# Interface edits in a minibinder against a ribosomal subunit interface protein

The binder covers a surface of strands, adjoining loops and a helical face rich in lysine and arginine. The target is a ribosomal subunit interface protein from unclassified Candidatus Peregrinibacteria, and the 88-residue minibinder meets it with two helices and a loop.

Target sequence: MLVHTHVTNLTAPEKEQFESYLEKKLDRIRVFIEAHYPDKDTVKMDVHIQKHNKHTAFEFEYVLHLPRVHQPLVTSETKHTITEPMDSATEKMEGRLRRHFKKLTRE

Starting binder sequence: NSKEEYEFFSYYYDKLQNLFDEYIEEADEIDFDNEEFYELQRQLANAAKEFRKSILEADSRKEIIYYYRKYLRKAYRIVDEIRELLAS

In silico complex, binder last:
Amino acid sequence: MLVHTHVTNLTAPEKEQFESYLEKKLDRIRVFIEAHYPDKDTVKMDVHIQKHNKHTAFEFEYVLHLPRVHQPLVTSETKHTITEPMDSATEKMEGRLRRHFKKLTRE
Amino acid sequence: NSKEEYEFFSYYYDKLQNLFDEYIEEADEIDFDNEEFYELQRQLANAAKEFRKSILEADSRKEIIYYYRKYLRKAYRIVDEIRELLAS
């Protein structure tokens, strides 16, 4: 899985916290990807985090591009902390992937 | 006070975001190889993205409610179009 990360309006400590936490969350998604795609380089993930000062809110987004799928799988959460939206968006993405691969394996 | 303003924002943000997630997931389960259907799925995803961009920049409770109602109506309209397409 090829990953590109987009960080907007985070301080250096906030960016460090985000980056250190992100790898563990990506590993959970990689389990699904590596189980279903032998050529993992055909799967692309864009990760976005942005701090919005107006609400002191951290917006986190996954955009997962799967081969031969018409729409990317997108999950997003916005919370008052950095790690909460990362947890929630990852859980949503795992649910989306579970449903997606269950559908593909139905005979 | 800023906690109260965040909770107001978060209530409307989560409520409509969860509805968009539900609609997007329901559409993803439909096996219909049709260009109009694929376009409506794109419109639904784009509406969710536009909602997030708009409400995150809202300056007041009134603007939060305005964007919530605007994109709720847009979500309903797109889903109705999907349902009509599938019924035809």

The binder's first helix runs from target T78, K79 and H80 to the basic target residues K92, R96, R99 and K103. Its second helix and the following loop extend from target H70 and Q71 across the strands to target K54 and H55.

Every structure, and every gain, loss or neutral effect, is a computational estimate rather than a measurement. Each mutant is made from and compared with the working design, the best so far. Residues belong to the binder unless labelled as the target's.

## D28E/A45Q

D28 in the first helix forms a salt bridge with target R96 and a backbone hydrogen bond to target K103, while A45 in the second has no steady partner. The mutant is predicted to bind better and becomes the working design.

E28 keeps both interactions. Q45 hydrogen-bonds to the backbone of target P72 and rests against target V74, although Q41 leaves target Q71. Glutamine plausibly spans a gap that alanine cannot, but the two edits' contributions are not separated.

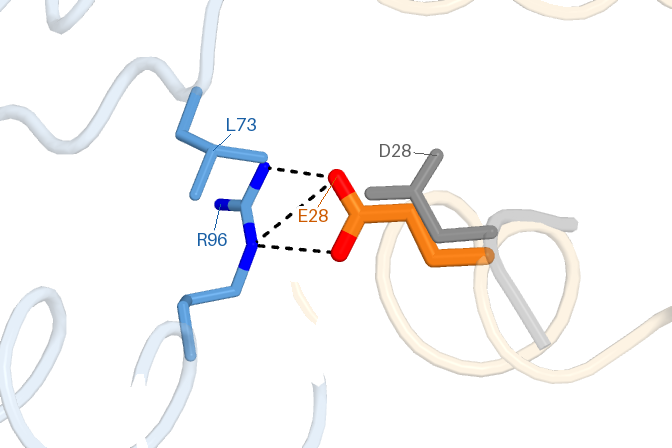
D28E beside target L73 and R96, with the old side chain in gray, the new one in orange and target residues in blue. Throughout, dashed lines are the polar contacts of just the one model drawn; only those that persist from model to model count as bonds in the text.

## Q17N/D59S

Q17 in the first helix only grazes target S76 and K92, and loop residue D59 pairs with target K54. Predicted binding is stronger, and both edits are carried forward.

N17 hydrogen-bonds to the backbone of target S76, and neighbouring N18 gains a bond to target K92. These may outweigh the loss of two salt bridges, from position 59 to target K54 and from R52 to target E59.

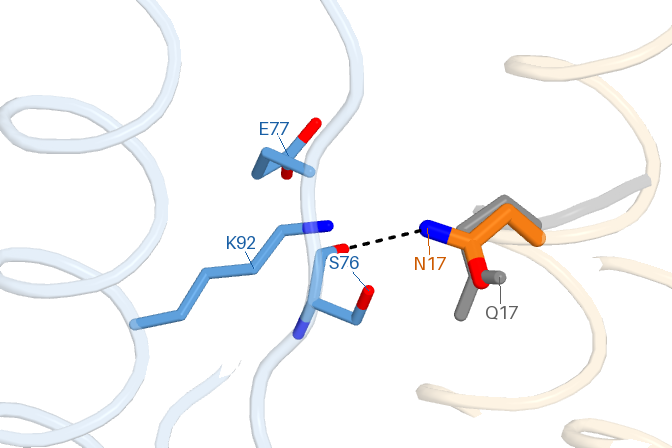
Q17N with target S76, E77 and K92.

## E28Y/E57D

E28 pairs with target R96, and E57, at the end of the second helix, bonds through its backbone to target K54. This mutant is predicted to bind worse and is set aside.

Y28 lies against target V69, L73 and H100, hydrogen-bonding to the histidine, while D57 adds a salt bridge to target K54. The added contacts apparently fail to replace the charge pair with target R96.

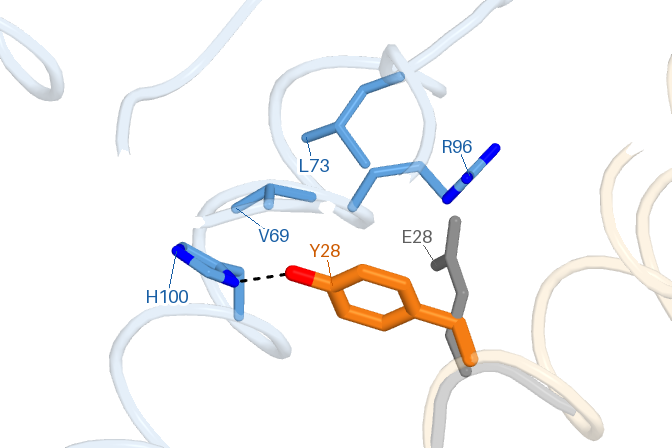
E28Y among target V69, L73, R96 and H100.

## N18E/E28Y

In the first helix, N18 hydrogen-bonds to target K92 and E28 pairs with target R96. Predicted binding is much weaker, so the working design stands.

Y28 again exchanges its salt bridge for contact with target V69, L73 and H100, and E18 finds no lasting partner. The steeper drop than with E28Y/E57D suggests an added cost from losing the bond to target K92, though the absence of E57D could also matter.

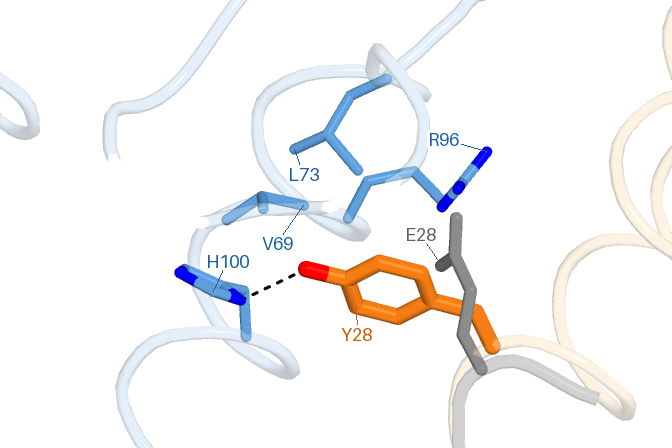
The E28Y edit of this pair, with target V69, L73, R96 and H100.

## F9E/Y13F

Both aromatic residues lie in the first helix: F9 rests on target H55, and Y13 both contacts and hydrogen-bonds to target T78. The pair is predicted to be severely damaging and is dropped.

E9 forms a salt bridge with target K54 and a hydrogen bond to target H55. F13 still touches target T78 but has no hydroxyl to bond with it, and Y6 loses its bond to the backbone of target H80. The new polar contacts probably cannot make up for the missing ring and hydroxyl.

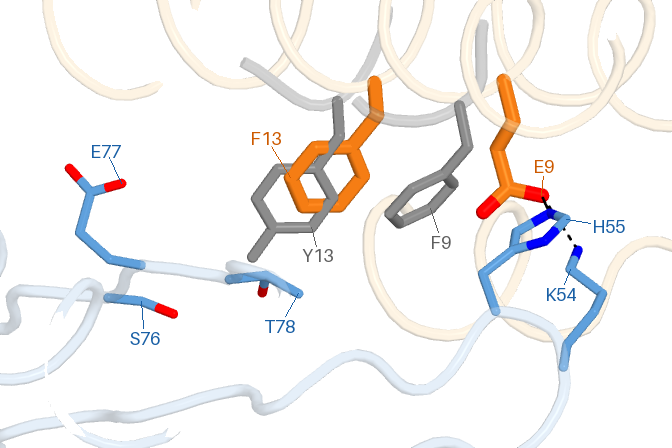
F9E and Y13F with target K54, H55, S76, E77 and T78.

## E28K/R42L

E28 supplies a negative charge to target R96, while R42 in the second helix leans on target Q71. The mutant is predicted to bind far worse, and neither edit is kept.

K28 bonds to the backbone of target P72, and L42 scarcely reaches target Q71. Although D21 and E25 now pair with target R96, reversing a charge beside this basic helix is a likely liability, perhaps compounded by the reduced contact at position 42.

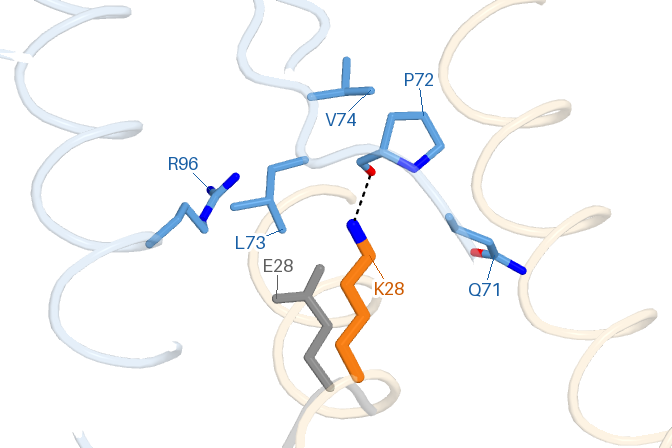
E28K with target Q71, P72, L73, V74 and R96.

## D31T/Y38L

Loop residue D31 brushes target K103, and Y38 in the second helix sits against target H70. Predicted binding is essentially unchanged, and the working design is retained.

T31 gains a hydrogen bond to target E107 without evident benefit. L38 keeps the contact with target H70, suggesting that an aliphatic side chain can stand in for the ring.

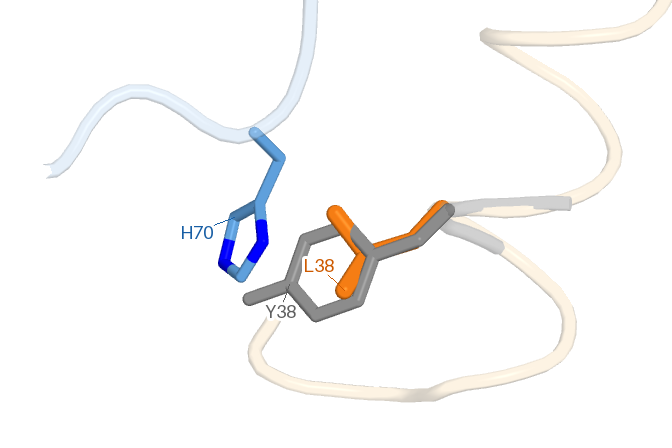
Y38L beside target H70.

## Y13Q/L56Q

Y13 engages target T78, while L56 in the second helix lies across target H52 and E59. With glutamine at both sites, predicted binding is far weaker, and the mutant is discarded.

Q13 stays against target T78 but bonds to its backbone, and Q56 keeps only target H52. N17 and N18 also lose their hydrogen bonds. Flexible amides may cover the strands less well than the ring and leucine do.

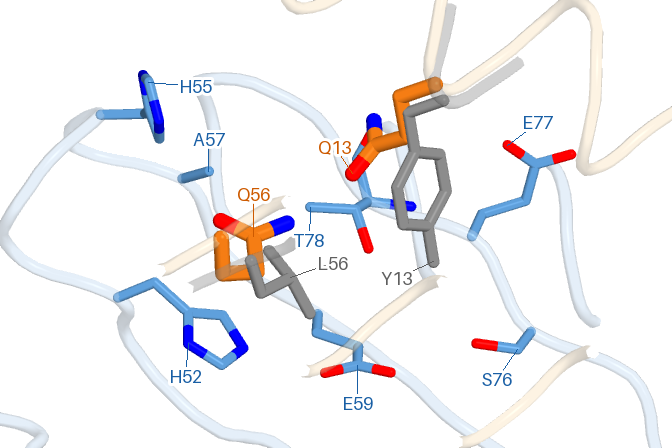
L56Q and Y13Q with target H52, H55, A57, E59, S76, E77 and T78.

## Y38F/I55E

In the second helix, Y38 contacts target H70 and I55 makes only glancing contact with target H55. The mutant is predicted to bind much worse and is not adopted.

No reliable bound arrangement emerges, so new contacts cannot be assigned. Replacing a hydrophobic isoleucine with a charge might disturb the binder's own packing, but this is conjecture.

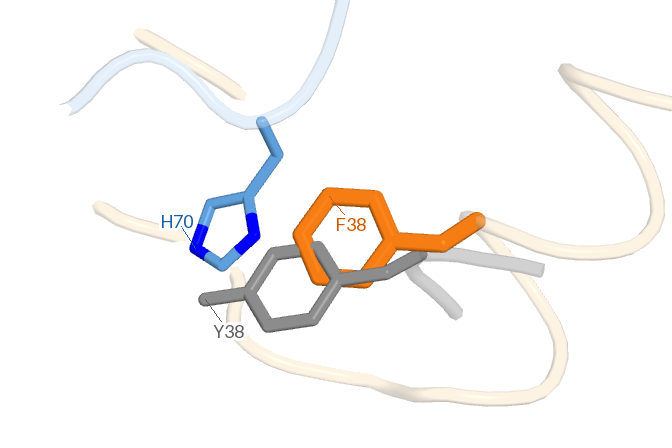
Y38F near target H70, with the mutant laid onto the working design's pose.

## Y6H/E28W

Y6, early in the first helix, lies against target K79 and H80 and bonds to the latter's backbone; E28 pairs with target R96. These edits are predicted to be damaging and are left behind.

H6 remains at target H80 and bonds to the backbone of target H55, but loses target K79. W28 spreads over target V69, Q71, L73 and H100. As with tyrosine, broad contact at position 28 seems a poor exchange for the salt bridge, though the smaller ring at position 6 may share the cost.

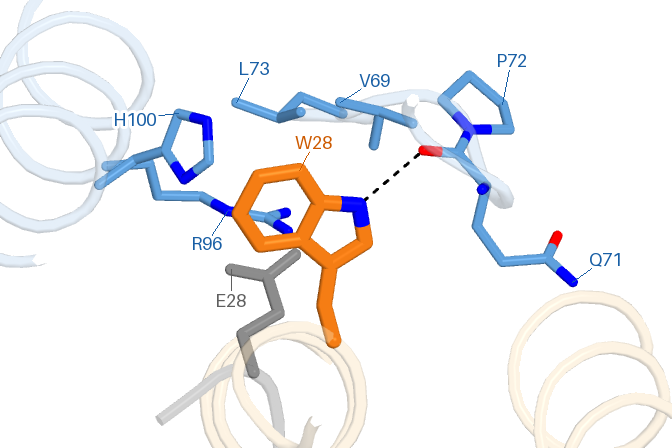
E28W with target V69, Q71, P72, L73, R96 and H100.

## K3E/L16G

Neither K3 nor L16, both in the first helix, has a steady contact with the target. The pair is predicted to be advantageous and enters the working design.

E3 and G16 likewise have no steady partner. Elsewhere, the backbone bond of A58 moves from target H55 to target K54, and D21 no longer sits near the like-charged target E77. The contacts do not clearly explain the gain. A more negative binder may suit this basic surface, while glycine usually destabilizes a helix.

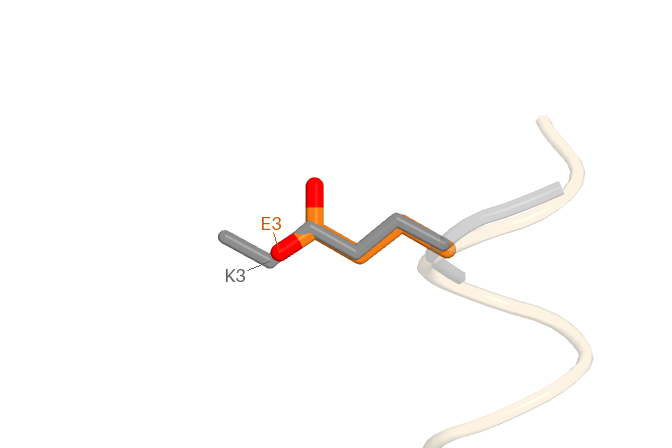
K3E, with no target residue close enough to be drawn.

## Y6N/I24E

Y6 rests on target H80 and bonds to its backbone, while I24, further along the first helix, skims target R96. Predicted binding is much weaker, and both edits are rejected.

E24 gains a salt bridge with target R96, whereas N6 touches target H80 without the hydrogen bond. Asparagine may be too short to replace tyrosine, and losing isoleucine could also affect packing within the binder.

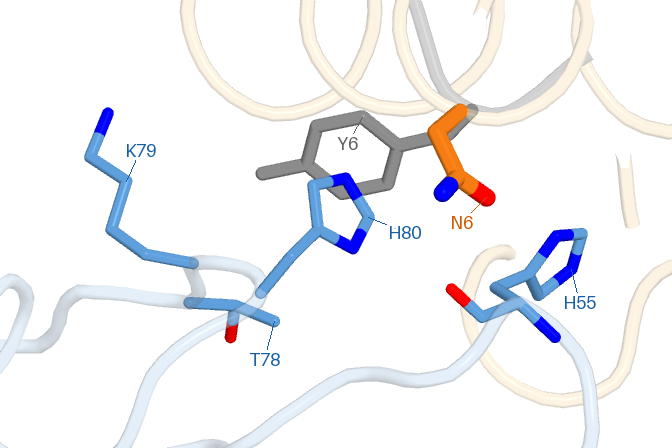
Y6N with target H55, T78, K79 and H80.

## Y38F/E57K

Y38 contacts target H70, and the backbone of E57 bonds to target K54. The edits are predicted to be tolerated, with no clear gain, and are not carried forward.

F38 keeps target H70 and adds a backbone bond to target Q71, while K57 only brushes target K54. The hydroxyl at position 38 appears dispensable, which points to I55E as the likelier source of the loss in Y38F/I55E.

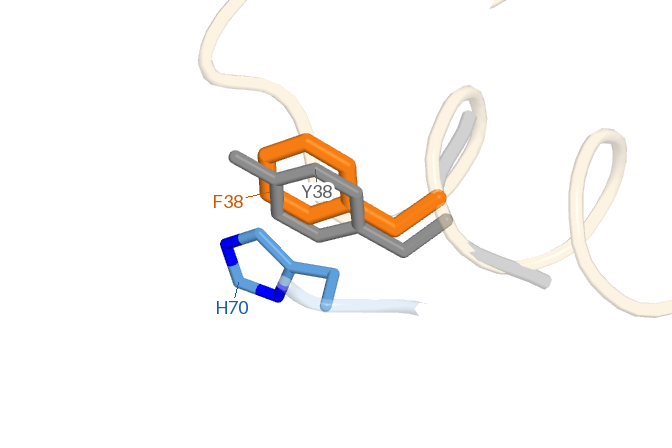
Y38F beside target H70.

## Y13K/S59G

Y13 lies on target T78 and hydrogen-bonds to it, whereas loop residue S59 hardly meets target K54. The mutant is predicted to bind far worse, leaving the working design in place.

K13 pairs with target E77 and bonds to the backbone of target T78, but sits near the positive target K79. F9 loses target T78, D14 its salt bridge to target K79, and Y6 its bond to target H80. Since G59 remains peripheral, disruption around position 13 is the more plausible cause.

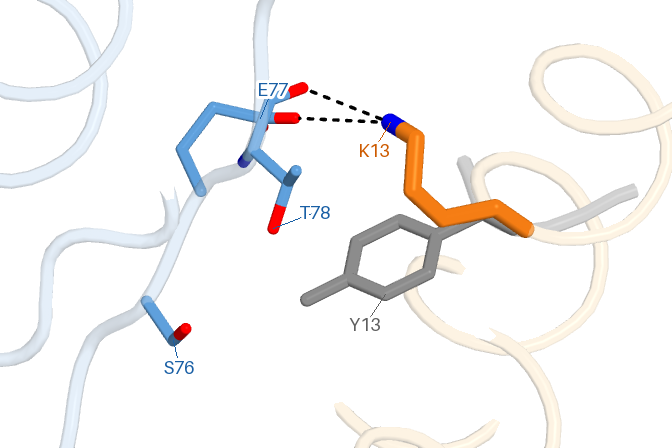
Y13K with target S76, E77 and T78.

## F9Q/A58T

F9 covers target H55 and T78, and loop residue A58 bonds through its backbone to target K54. Predicted binding is weaker, so neither edit is retained.

Q9 and T58 make only faint contact with target H55 and K54, respectively, although L56 now reaches target T78. Together with F9E/Y13F, this suggests that a polar side chain at position 9 replaces the ring poorly, but the lost backbone bond may contribute.

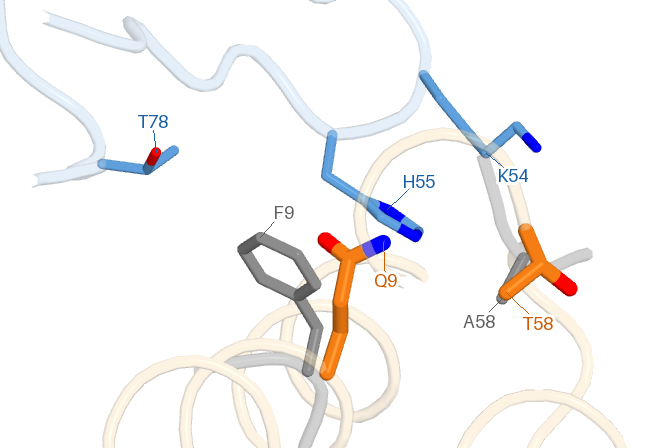
F9Q and A58T with target K54, H55 and T78.

## E28K/Y38Q

E28 pairs with target R96, and Y38 rests against target H70. The combination is predicted to be strongly damaging and is set aside.

K28 again bonds to the backbone of target P72, while Q45 shifts from that backbone to target Q71. Q38 loses target H70. A second large drop with lysine supports a preference for acid at position 28, although neither mutant isolates that edit.

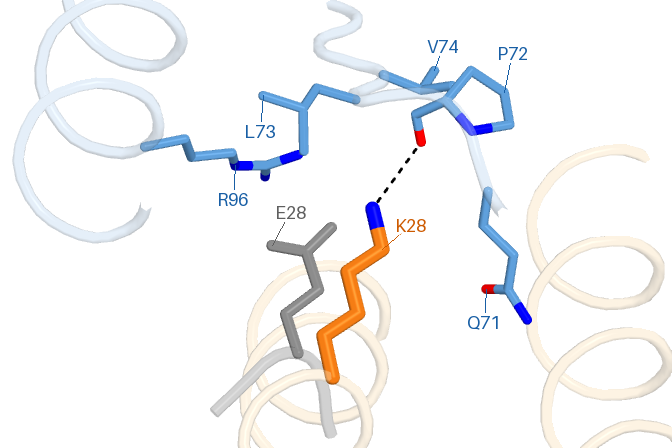
E28K among target Q71, P72, L73, V74 and R96.

## N18D/E29Y

N18 hydrogen-bonds to target K92, and E29, at the end of the first helix, forms a salt bridge with target R99. The mutant is predicted to bind about as well as the working design, which stays unchanged.

D18 pairs with target K92 but lies near the acidic target E77, so attraction and repulsion may cancel. Y29 lies along target R99, K103 and R106, whose long side chains may offer enough packing to offset the lost salt bridge.

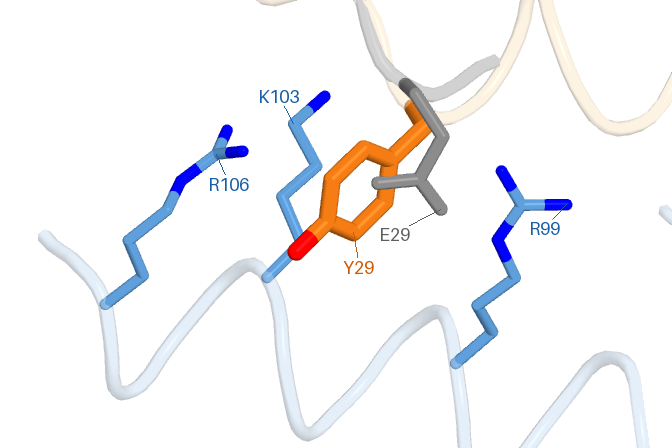
E29Y with target R99, K103 and R106.

## Y13M/D31E

Y13 provides packing and a hydrogen bond at target T78, and loop residue D31 grazes target K103. Here predicted binding is weaker, and the edits are dropped.

M13 scarcely contacts target T78, and N17 and N18 lose their hydrogen bonds. E31 reaches target K103 but approaches the like-charged target E107. Hydrophobicity alone seems insufficient at position 13, consistent with a need for both ring and hydroxyl.

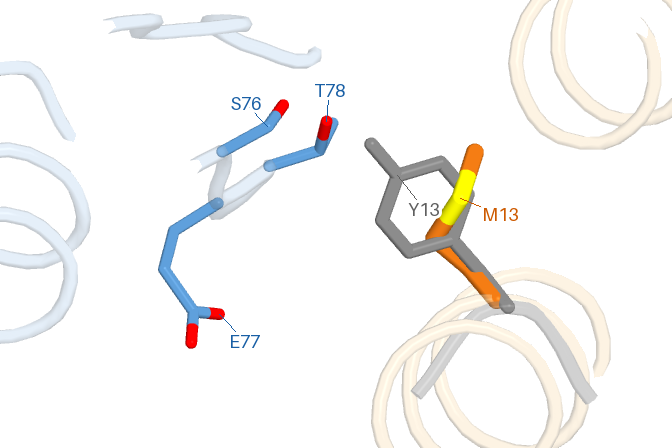
Y13M with target S76, E77 and T78.

## E5N/E29Y

Near opposite ends of the first helix, E5 lightly touches target H55 and E29 pairs with target R99. Predicted binding stays about the same, and the mutant is not adopted.

N5 remains marginal. Y29 again lies along target R99, K103 and R106, adding a backbone bond to the last. Position 29 thus appears to accept either a charge pair or aromatic packing.

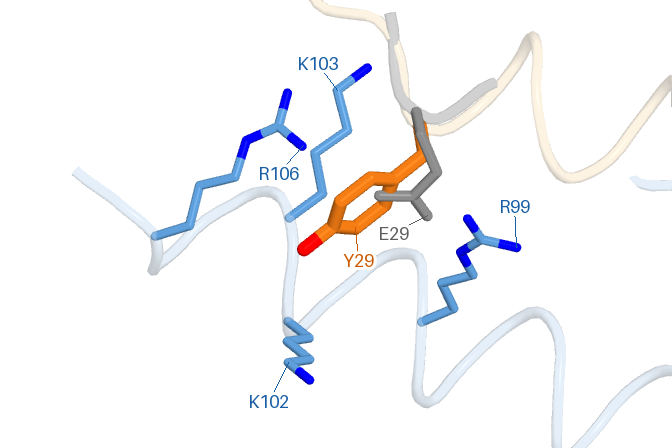
E29Y with target R99, K102, K103 and R106.

## K3E/L16G/Q17N/D28E/A45Q/D59S

The best design overall combines D28E/A45Q, Q17N/D59S and K3E/L16G. It is predicted to bind far better than the starting binder, and its interface is modelled with confidence.

Final binder sequence: NSEEEYEFFSYYYDKGNNLFDEYIEEAEEIDFDNEEFYELQRQLQNAAKEFRKSILEASSRKEIIYYYRKYLRKAYRIVDEIRELLAS

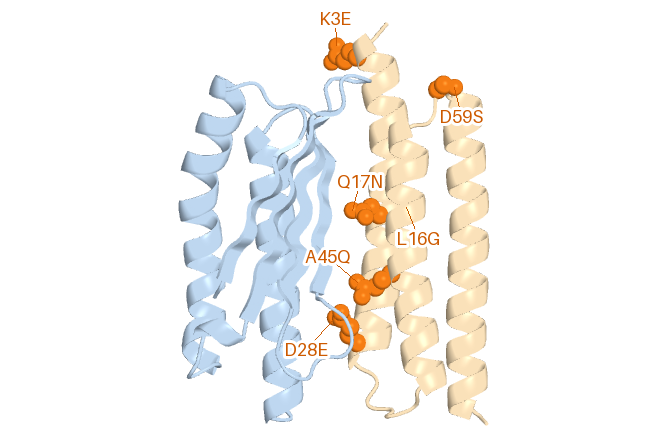
The whole final complex, with the target in pale blue, the binder in pale orange and side chains that differ from the start as orange spheres.

## What the target wants from a binder

Because edits come in pairs, preferences at single positions are inferences. The predictions favor an aromatic cluster of Y6, F9 and Y13 over target H55, T78 and H80. Support is strongest for tyrosine at position 13, where every replacement tried accompanies weaker predicted binding.

Along the target's basic helix, they favor acids: D21 at target K92, E25 at target R99 and especially E28 at target R96. Amides suit the nearby hydrogen-bonding sites, with N17 and Q45 reaching the backbone of target S76 and P72, and N18 reaching target K92. On the strands, R52 pairs with target E61, and the nonpolar L56 covers target H52 and E59.

There is latitude at position 29, which accepts tyrosine, and at position 38, which accepts leucine or phenylalanine. The predictions disfavor lysine or a bulky ring at position 28, smaller or more polar replacements in the aromatic cluster, and possibly glutamate at positions 18, 24 and 55. They generally favor adding contacts while preserving the aromatic cluster and the acid at position 28, since new salt bridges or broader packing do not rescue mutants that give these up.